# Changing a nanobody against a Pedobacter helix-turn-helix domain protein

The target, a helix-turn-helix domain protein from Pedobacter: MNDSTGKKIKMLRRQKKWAQKDMAGMLDISVPAYSKIECEITDINITRLIQVADVLGVEPCTLLPGHNGDDLLKEENKKLKEKLQYVEKEMMNLQAKLIGMYEAR

The starting nanobody, numbered sequentially along its chain: EVQLVESGGGLVQAGGSLRLSCAASGFTTDRTHFYWYRQAPGKEREWVAAIFDKDKIHYADSVKGRFTISRDNSKNTVYLQMNSLKPEDTAVYYCNVEIRINLYRTGSYWGQGTQVTVSS

In silico complex, binder last:
């Protein structure tokens, strides 16, 4: 099961050591209204989602259910592995060229 | 490299004032979020104030009306003006910045802290 938007928001807030009242103040809403967002009692509209993401320092898309950092992290890891393999191959090529230069002398 | 250096702490009597400074280097301050946190002995670190893009500002309830956060981008420095200080404000104060490293990661950087002691 993927983490819900409300759960993701709660996790990020707790990482920052913010109480719900602090988050509510930053969003200019009441504490009960904010609590409903974390508990997913009310639908969050796009404007509110953007405000929440801005306060938390993340992209709004990372807060959406069903797709999040796990998929993005897997793709990032794939890209990094490909870059590592490329660099390793280039190093091997340079080492072979260097050895060849010494042997040709 | 990212560096934050707090200064301006010290000993002050209740009702007094102090101004904390956080000098930043290794990044530009004009589009970053800055925070002040504090940690009293034996307690968890707590958030005090935030300054966001376009100088949007928020305070914890315990300091609202008494503390003022600001920044001077020409000096790459963030300030915390603390007025009407109370003994419960005694803590080590930390400057914190969050910087976007890439689309998926935000780096969190902290200063070493400056001691503020408010005597009764």
């Amino acid at each position: 099961m993927n983490d819900s938007t409300g759960k993701k928001i709660k996790m990020l807030r707790r990482q920052k050591k913010w109480a719900q009242k602090d988050m509510a103040g930053m969003l200019d809403i009441s504490v009960p209204a904010y609590s409903k967002i974390e508990c997913e009692i009310t639908d969050i509209n796009i404007t509110r989602l953007i405000q929440v993401a801005d306060v938390l320092g993340v992209e709004p898309c990372t807060l959406l259910p069903g797709h999040n950092g796990d998929d993005l992290l897997k793709e990032e890891n794939k890209k990094l592995k490909e870059k590592l393999q490329y660099v390793e191959k280039e190093m091997m090529n340079l080492q072979a060229k260097l050895i060849g230069m010494y042997e040709a002398r | 490299e990212v560096q934050l250096v707090e200064s301006g702490g010290g000993l002050v009597q209740a009702g007094g004032s102090l101004r904390l400074s956080c000098a930043a280097s290794g990044f530009t301050t004009d589009r970053t979020h800055f925070y002040w946190y504090r940690q009293a002995p034996g307690k968890e670190r707590e958030w005090v104030a935030a300054i966001f893009d376009k100088d949007k500002i928020h305070y914890a309830d315990s300091v609202k009306g008494r503390f003022t956060i600001s920044r001077d981008n020409s000096k790459n420095t963030v300030y915390l003006q603390m007025n009407s200080l109370k003994p419960e404000d005694t803590a080590v104060y930390y400057c914190n910045v969050e910087i976007r490293i890439n689309l998926y990661r935000t780096g969190s950087y902290w200063g070493q802290g400056t001691q503020v002691t408010v005597s009764s």

Every structure and outcome here is a computer prediction, not a laboratory measurement.

## H33Y + E98H + S108N

The binder's H33 lies in CDR1, and E98 and S108 in CDR3. Their contacts are unknown because the starting design cannot be placed reliably. Does H33Y + E98H + S108N make a stronger binder, a weaker one, or neither?

A stronger one, by prediction, and it becomes the template for further changes. Y33 rests against target D54 and V55, H98 hydrogen-bonds to the backbone of target D54, V55 and G57, and N108 finds no regular partner. Histidine may suit the carbonyls at this helix end better than glutamate, though the changes share the credit.

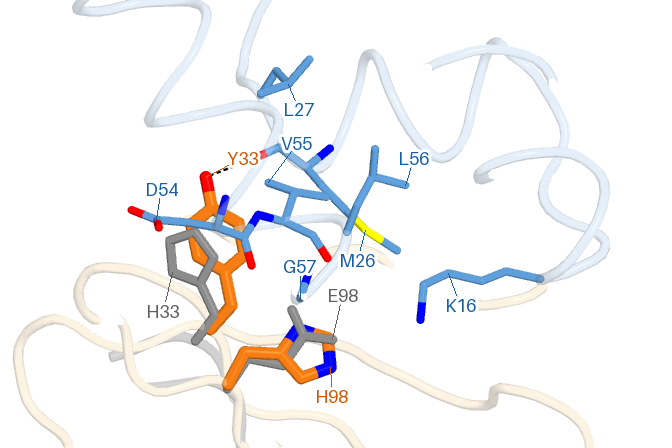
E98H and H33Y near target D54, V55 and G57, with old side chains gray, new ones orange and target residues blue. Dashes in these pictures mark polar contacts in a single prediction; only those that persist from model to model count as bonds in the text.

## H98F + R100Q

In CDR3, H98 bonds to the target backbone, while R100 forms a salt bridge with target D54 and touches I50 and P60. Does H98F + R100Q retain, exceed or fall short of the template's predicted binding?

It falls far short, with no dependable placement, so the template stays. Phenylalanine's side chain cannot hydrogen-bond and glutamine has no charge; either loss could be responsible.

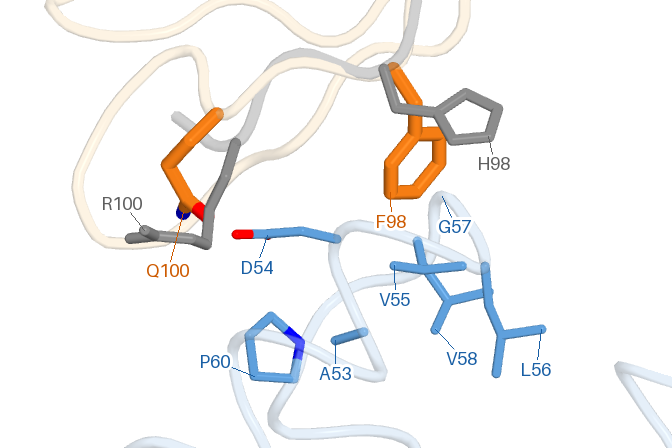
H98F and R100Q overlaid on the template's pose, near target D54, V55, G57 and P60.

## F52L + D53H

Neither F52 nor D53, in the binder's CDR2, touches the target consistently. Is binding lost with F52L + D53H?

No, predicted binding improves, and both changes are kept. L52 now meets target M26, while H53 remains unengaged. Leucine plausibly fits the hydrophobic methionine better, although it is not tested alone.

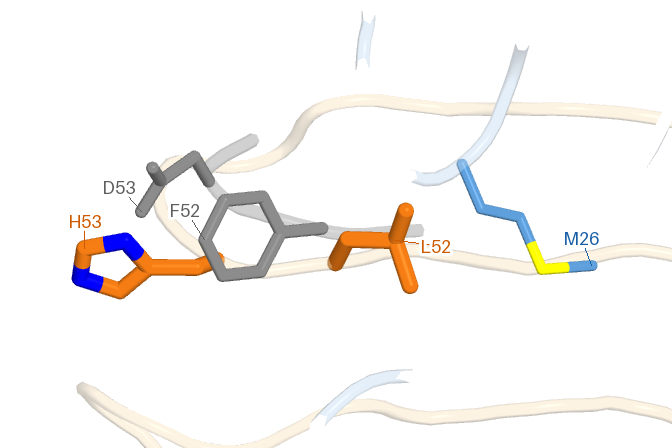
F52L and D53H, shown with target M26.

## R100L + Y104S

R100 pairs with target D54, and Y104, also in CDR3, leans on target C61. If we swap in R100L + Y104S, does the binder hold on any differently?

Yes, its modelled hold is far poorer, and the template stands. No reliable complex emerges. Leucine cannot form the salt bridge and serine lacks tyrosine's broad ring, so both are suspects.

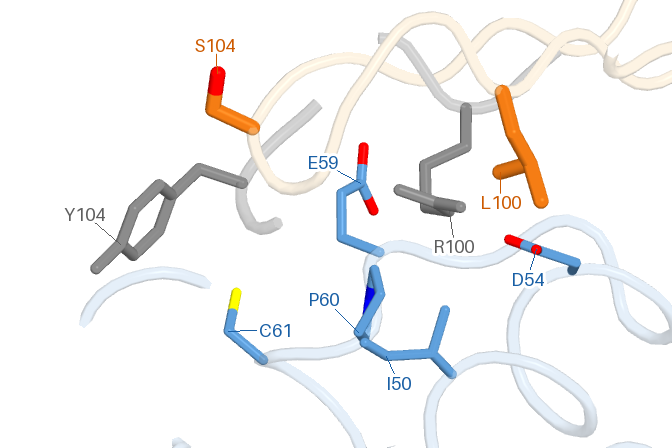
R100L and Y104S overlaid on the template's pose, near target D54, P60 and C61.

## Y33W + K56D

Y33 contacts target D54 and V55, and K56 in CDR2 forms a salt bridge with target D28. Where does Y33W + K56D belong: stronger, weaker or unchanged?

Much weaker, as computed, and it is dropped. The binder has no convincing position. Tryptophan may be too bulky here, and aspartate may be repelled by target D28.

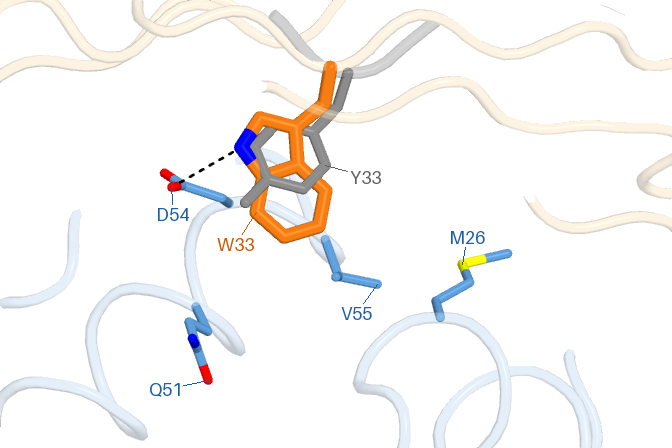
Y33W beside target M26, Q51, D54 and V55.

## Y35F + T106H

Y35 in CDR1 touches target W18 and M26 and hydrogen-bonds to the V55 backbone. T106 in CDR3 lies along target G57 to E59, bonding to the V58 backbone. Does Y35F + T106H match, surpass or trail the template?

It trails badly in predicted binding and is discarded. Its placement is uncertain, perhaps because each change removes a hydroxyl suited to gripping the target backbone.

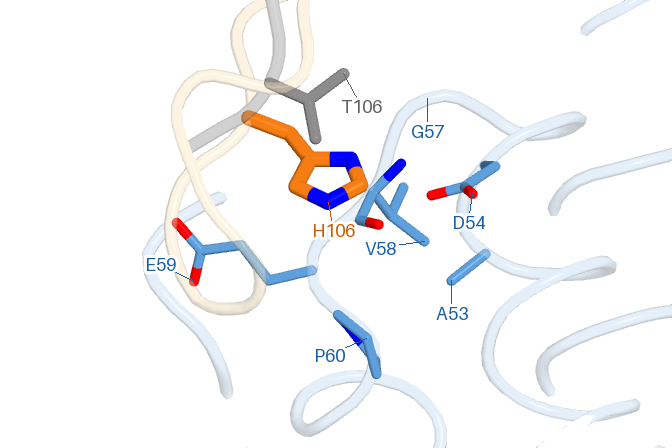
T106H beside target G57, V58 and E59.

## L52F + R100Q

L52 sits against target M26, and R100 pairs with target D54. Does L52F + R100Q cost any binding?

Yes, predicted binding declines sharply, with no trustworthy pose, and the template remains. An earlier template docked with F52, so the lost arginine is the likelier cause.

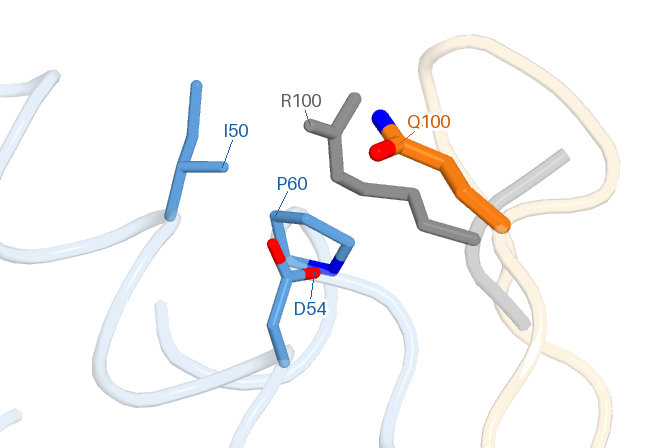
R100Q overlaid on the template's pose, near target I50, D54 and P60.

## Y33H + H58L

Y33 covers target D54 and V55, while H58 in CDR2 touches target D22, G25 and M26. With Y33H + H58L, is the binder's grip any different?

Yes, it is predicted to loosen, so neither change is kept. H33 misses target V55 and L58 misses target D22, although framework E44 now reaches target K17. Reduced packing at either changed site could explain the decline.

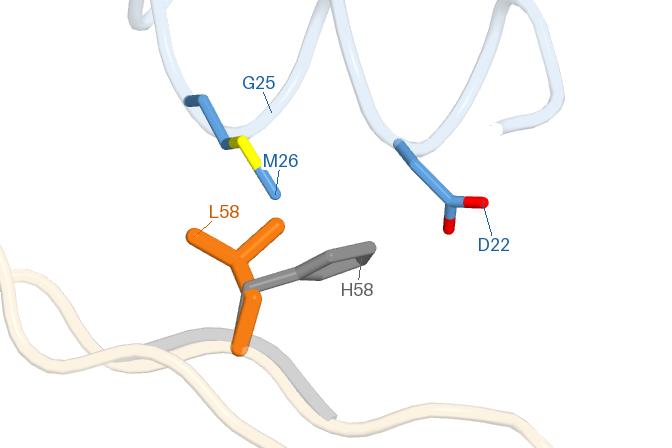
H58L beside target D22, G25 and M26, with the template overlaid on the new pose.

## Y104S + T106I

Y104 contacts target C61, and T106 hydrogen-bonds with target V58 and E59. Is Y104S + T106I stronger, weaker or the same?

Stronger in the prediction, making it the new template. S104 only grazes target E59 and P60, and I106 gives up the hydrogen bonds but adds contact with target D54. Binder L103 releases target P60 and C61, while binder R31 gains a salt bridge and Y33 a hydrogen bond to D54. This shift toward D54 may outweigh the losses. Since S104 is tolerated here, R100L probably drove the decline with R100L + Y104S.

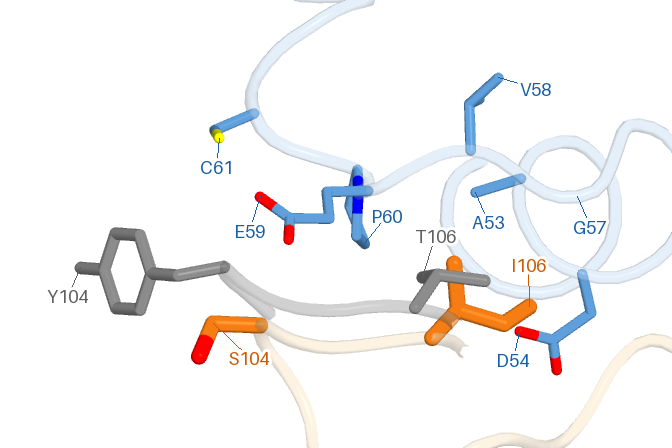
T106I and Y104S near target D54 and the stretch from G57 to C61.

## L52F + H98E

L52 touches target M26, and H98 bonds to the backbone of target D54, V55 and G57. Does L52F + H98E keep, exceed or fall below the template's predicted binding?

It falls far below and is set aside, lacking a credible pose. Charged glutamate cannot donate hydrogen bonds to backbone carbonyls, a likely problem, though F52 may contribute.

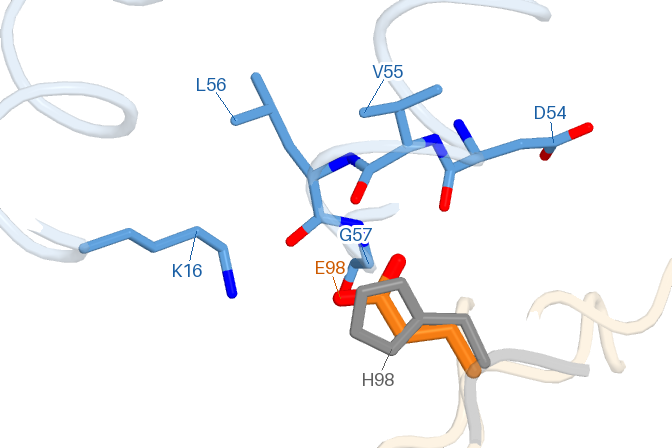
H98E overlaid on the template's pose, near target K16 and D54 to G57.

## K56R + I106T

Binder K56 pairs with target D28, and I106 rests on target D54 and G57 to E59. Is binding lost with K56R + I106T?

No, a gain is predicted, and the template takes both changes. R56 lies against target D28, and T106 recovers its hydrogen bond to the target's V58 backbone. Either could help, and the result suggests that isoleucine was not essential to the earlier gain.

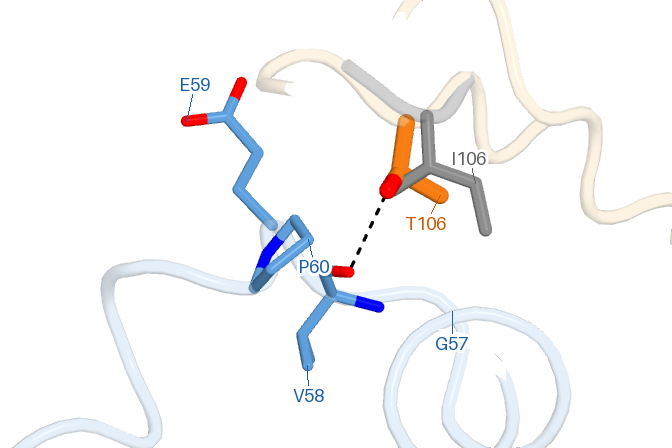
I106T beside target G57 to P60, with the previous template overlaid on the new pose.

## I57P + H98D

Binder I57 in CDR2 has no lasting target contact, whereas H98 bonds to the helix end around target V55. If we swap in I57P + H98D, does the hold change?

Yes, the computed hold weakens greatly, leaving no clear pose, and the template is unchanged. Aspartate probably shares glutamate's difficulty at 98, and proline could also distort CDR2.

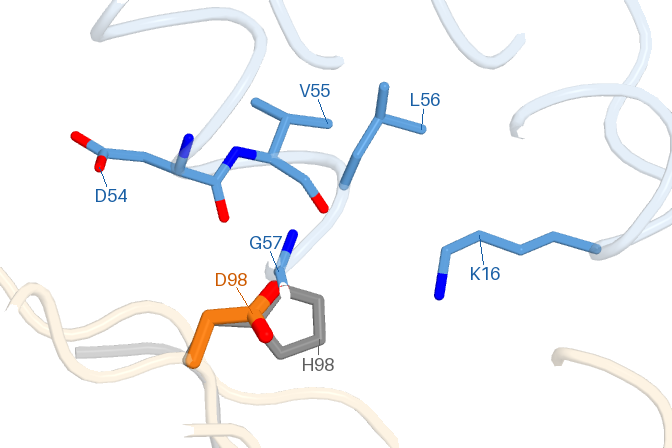
H98D overlaid on the template's pose, near target K16 and D54 to G57.

## R100K + T106S

R100 engages target D54 and P60, and T106 follows target G57 to E59. Which describes R100K + T106S: stronger, weaker or no different?

Far weaker, by prediction, and it is not adopted. Charge and hydroxyl both survive, yet the binder cannot be placed with confidence. Arginine's reach and forked tip, threonine's methyl group, or both may matter.

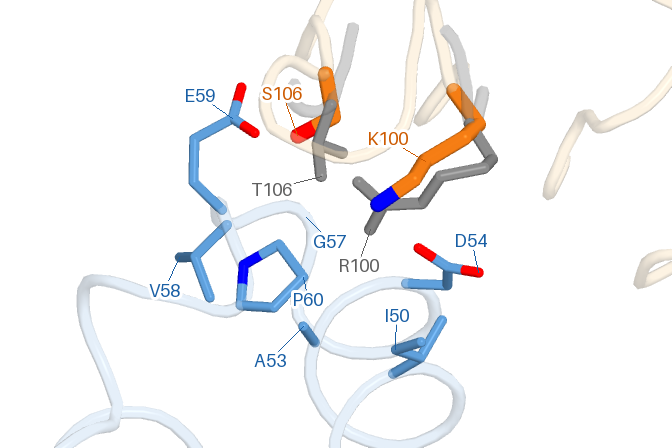
T106S and R100K near target D54 and G57 to P60.

## N108D

In the current template, N108 hydrogen-bonds to the backbone of target G57. Does N108D retain, exceed or fall short of the template's binding?

Its predicted binding falls far short, so asparagine stays. D108 keeps no steady partner. The side chains are nearly the same size, which points to the lost amide donor or the added negative charge.

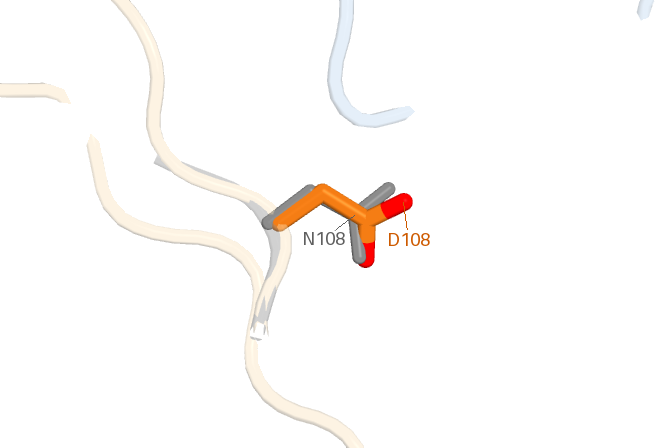
N108D, with no target residue close enough to be drawn.

## Y35W

Y35 nestles against target W18 and M26 and bonds to the V55 backbone. Does binding suffer with Y35W?

Yes, modelled binding drops steeply, and tyrosine is retained. W35 touches target V55 but loses the hydrogen bond and the contacts with W18 and M26. Binder Y33 and H98 lose their bonds to target D54 and V55 respectively, although L103 and T106 regain contacts along target E59 to C61. The larger ring probably unsettles its neighbours.

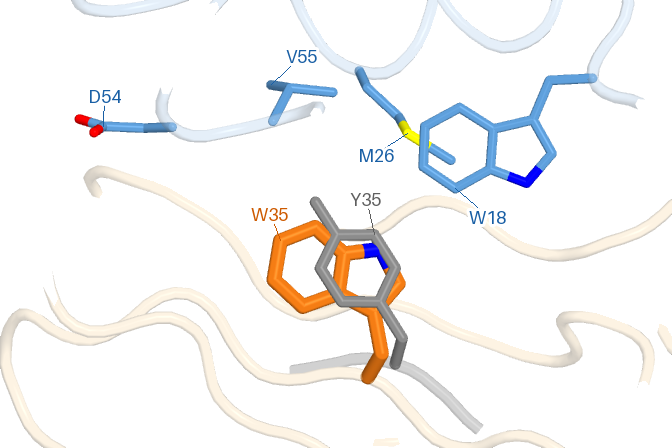
Y35W among target W18, M26, D54 and V55.

## Y33F + H58N

Y33 hydrogen-bonds to target D54 and touches V55; H58 hydrogen-bonds to target D22 and touches M26. Does Y33F + H58N alter the binder's hold?

Yes, it is expected to hold far less well, and the template stands. F33 merely rests on target D54, while N58 bonds to the target's D22 backbone and meets G25 instead of M26. The missing hydroxyl, the missing histidine ring or both may be responsible.

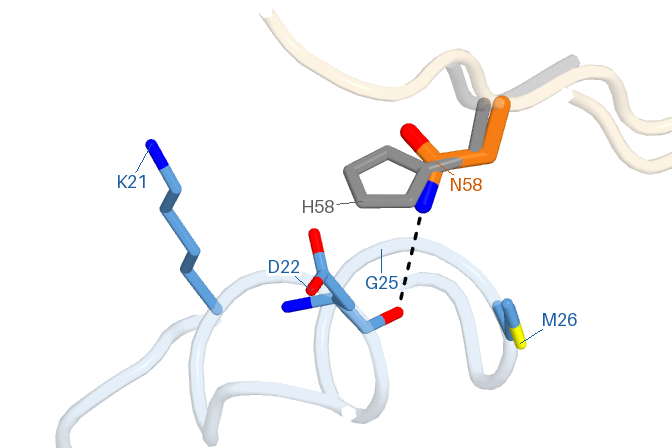
H58N beside target K21, D22, G25 and M26.

## T29S

T29 in CDR1 makes no consistent contact with the target. Does T29S give a stronger binder, a weaker one, or neither?

A stronger one, as predicted, and the change is kept. S29 has no regular partner either, so the contacts do not explain this round.

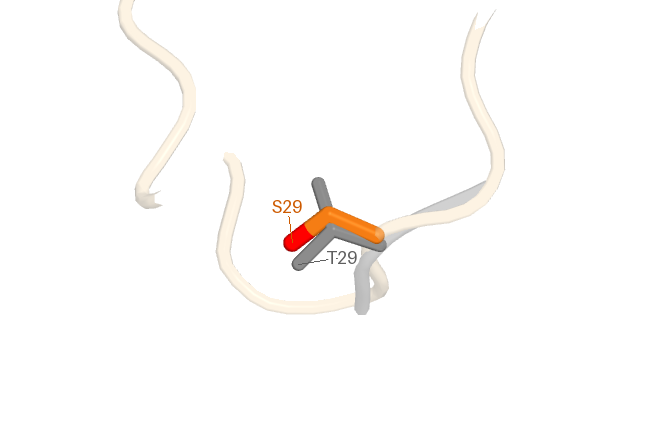
T29S, with no target residue near enough to be shown.

## What this target wants from a binder

The best design overall carries T29S + H33Y + F52L + D53H + K56R + E98H + Y104S + S108N. It has a confidently modelled interface and far better predicted binding than the start.

Its sequence: EVQLVESGGGLVQAGGSLRLSCAASGFTSDRTYFYWYRQAPGKEREWVAAILHKDRIHYADSVKGRFTISRDNSKNTVYLQMNSLKPEDTAVYYCNVHIRINLSRTGNYWGQGTQVTVSS

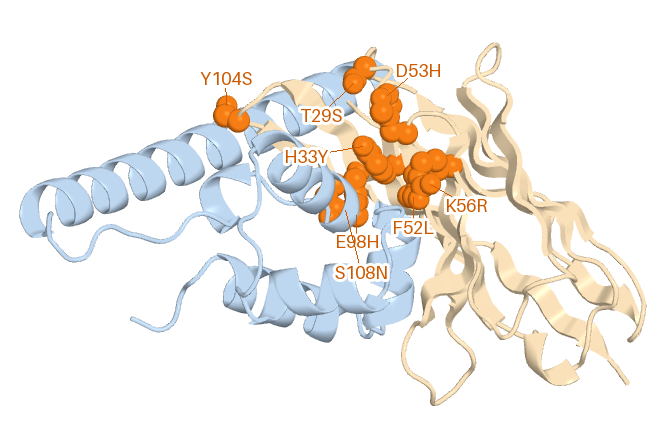
The final complex, with the target pale blue, the binder pale orange and side chains that differ from the start as orange spheres.

The predictions favor hydrogen-bond donors facing the target backbone from D54 to V58, where a helix gives way to a loop: binder Y35, H98, T106 and N108. Single changes support Y35 and N108 directly, while the evidence for the others comes from combinations. Target D54 is best served by arginines at binder 31 and 100 and a tyrosine at 33.

Around target W18, D22 and M26, the favored surface is aromatic or hydrophobic, built from binder Y35, W47, L52 and H58. Complementary charges complete it, pairing binder R56 with target D28, and framework E44 and D61 with target K17 and K21 respectively.

The predictions argue against tryptophan at binder 35 and aspartate at 108. Less directly, they discourage acidic residues at 56 or 98, replacing Y33, H58 or H98, and giving up R100, even for lysine.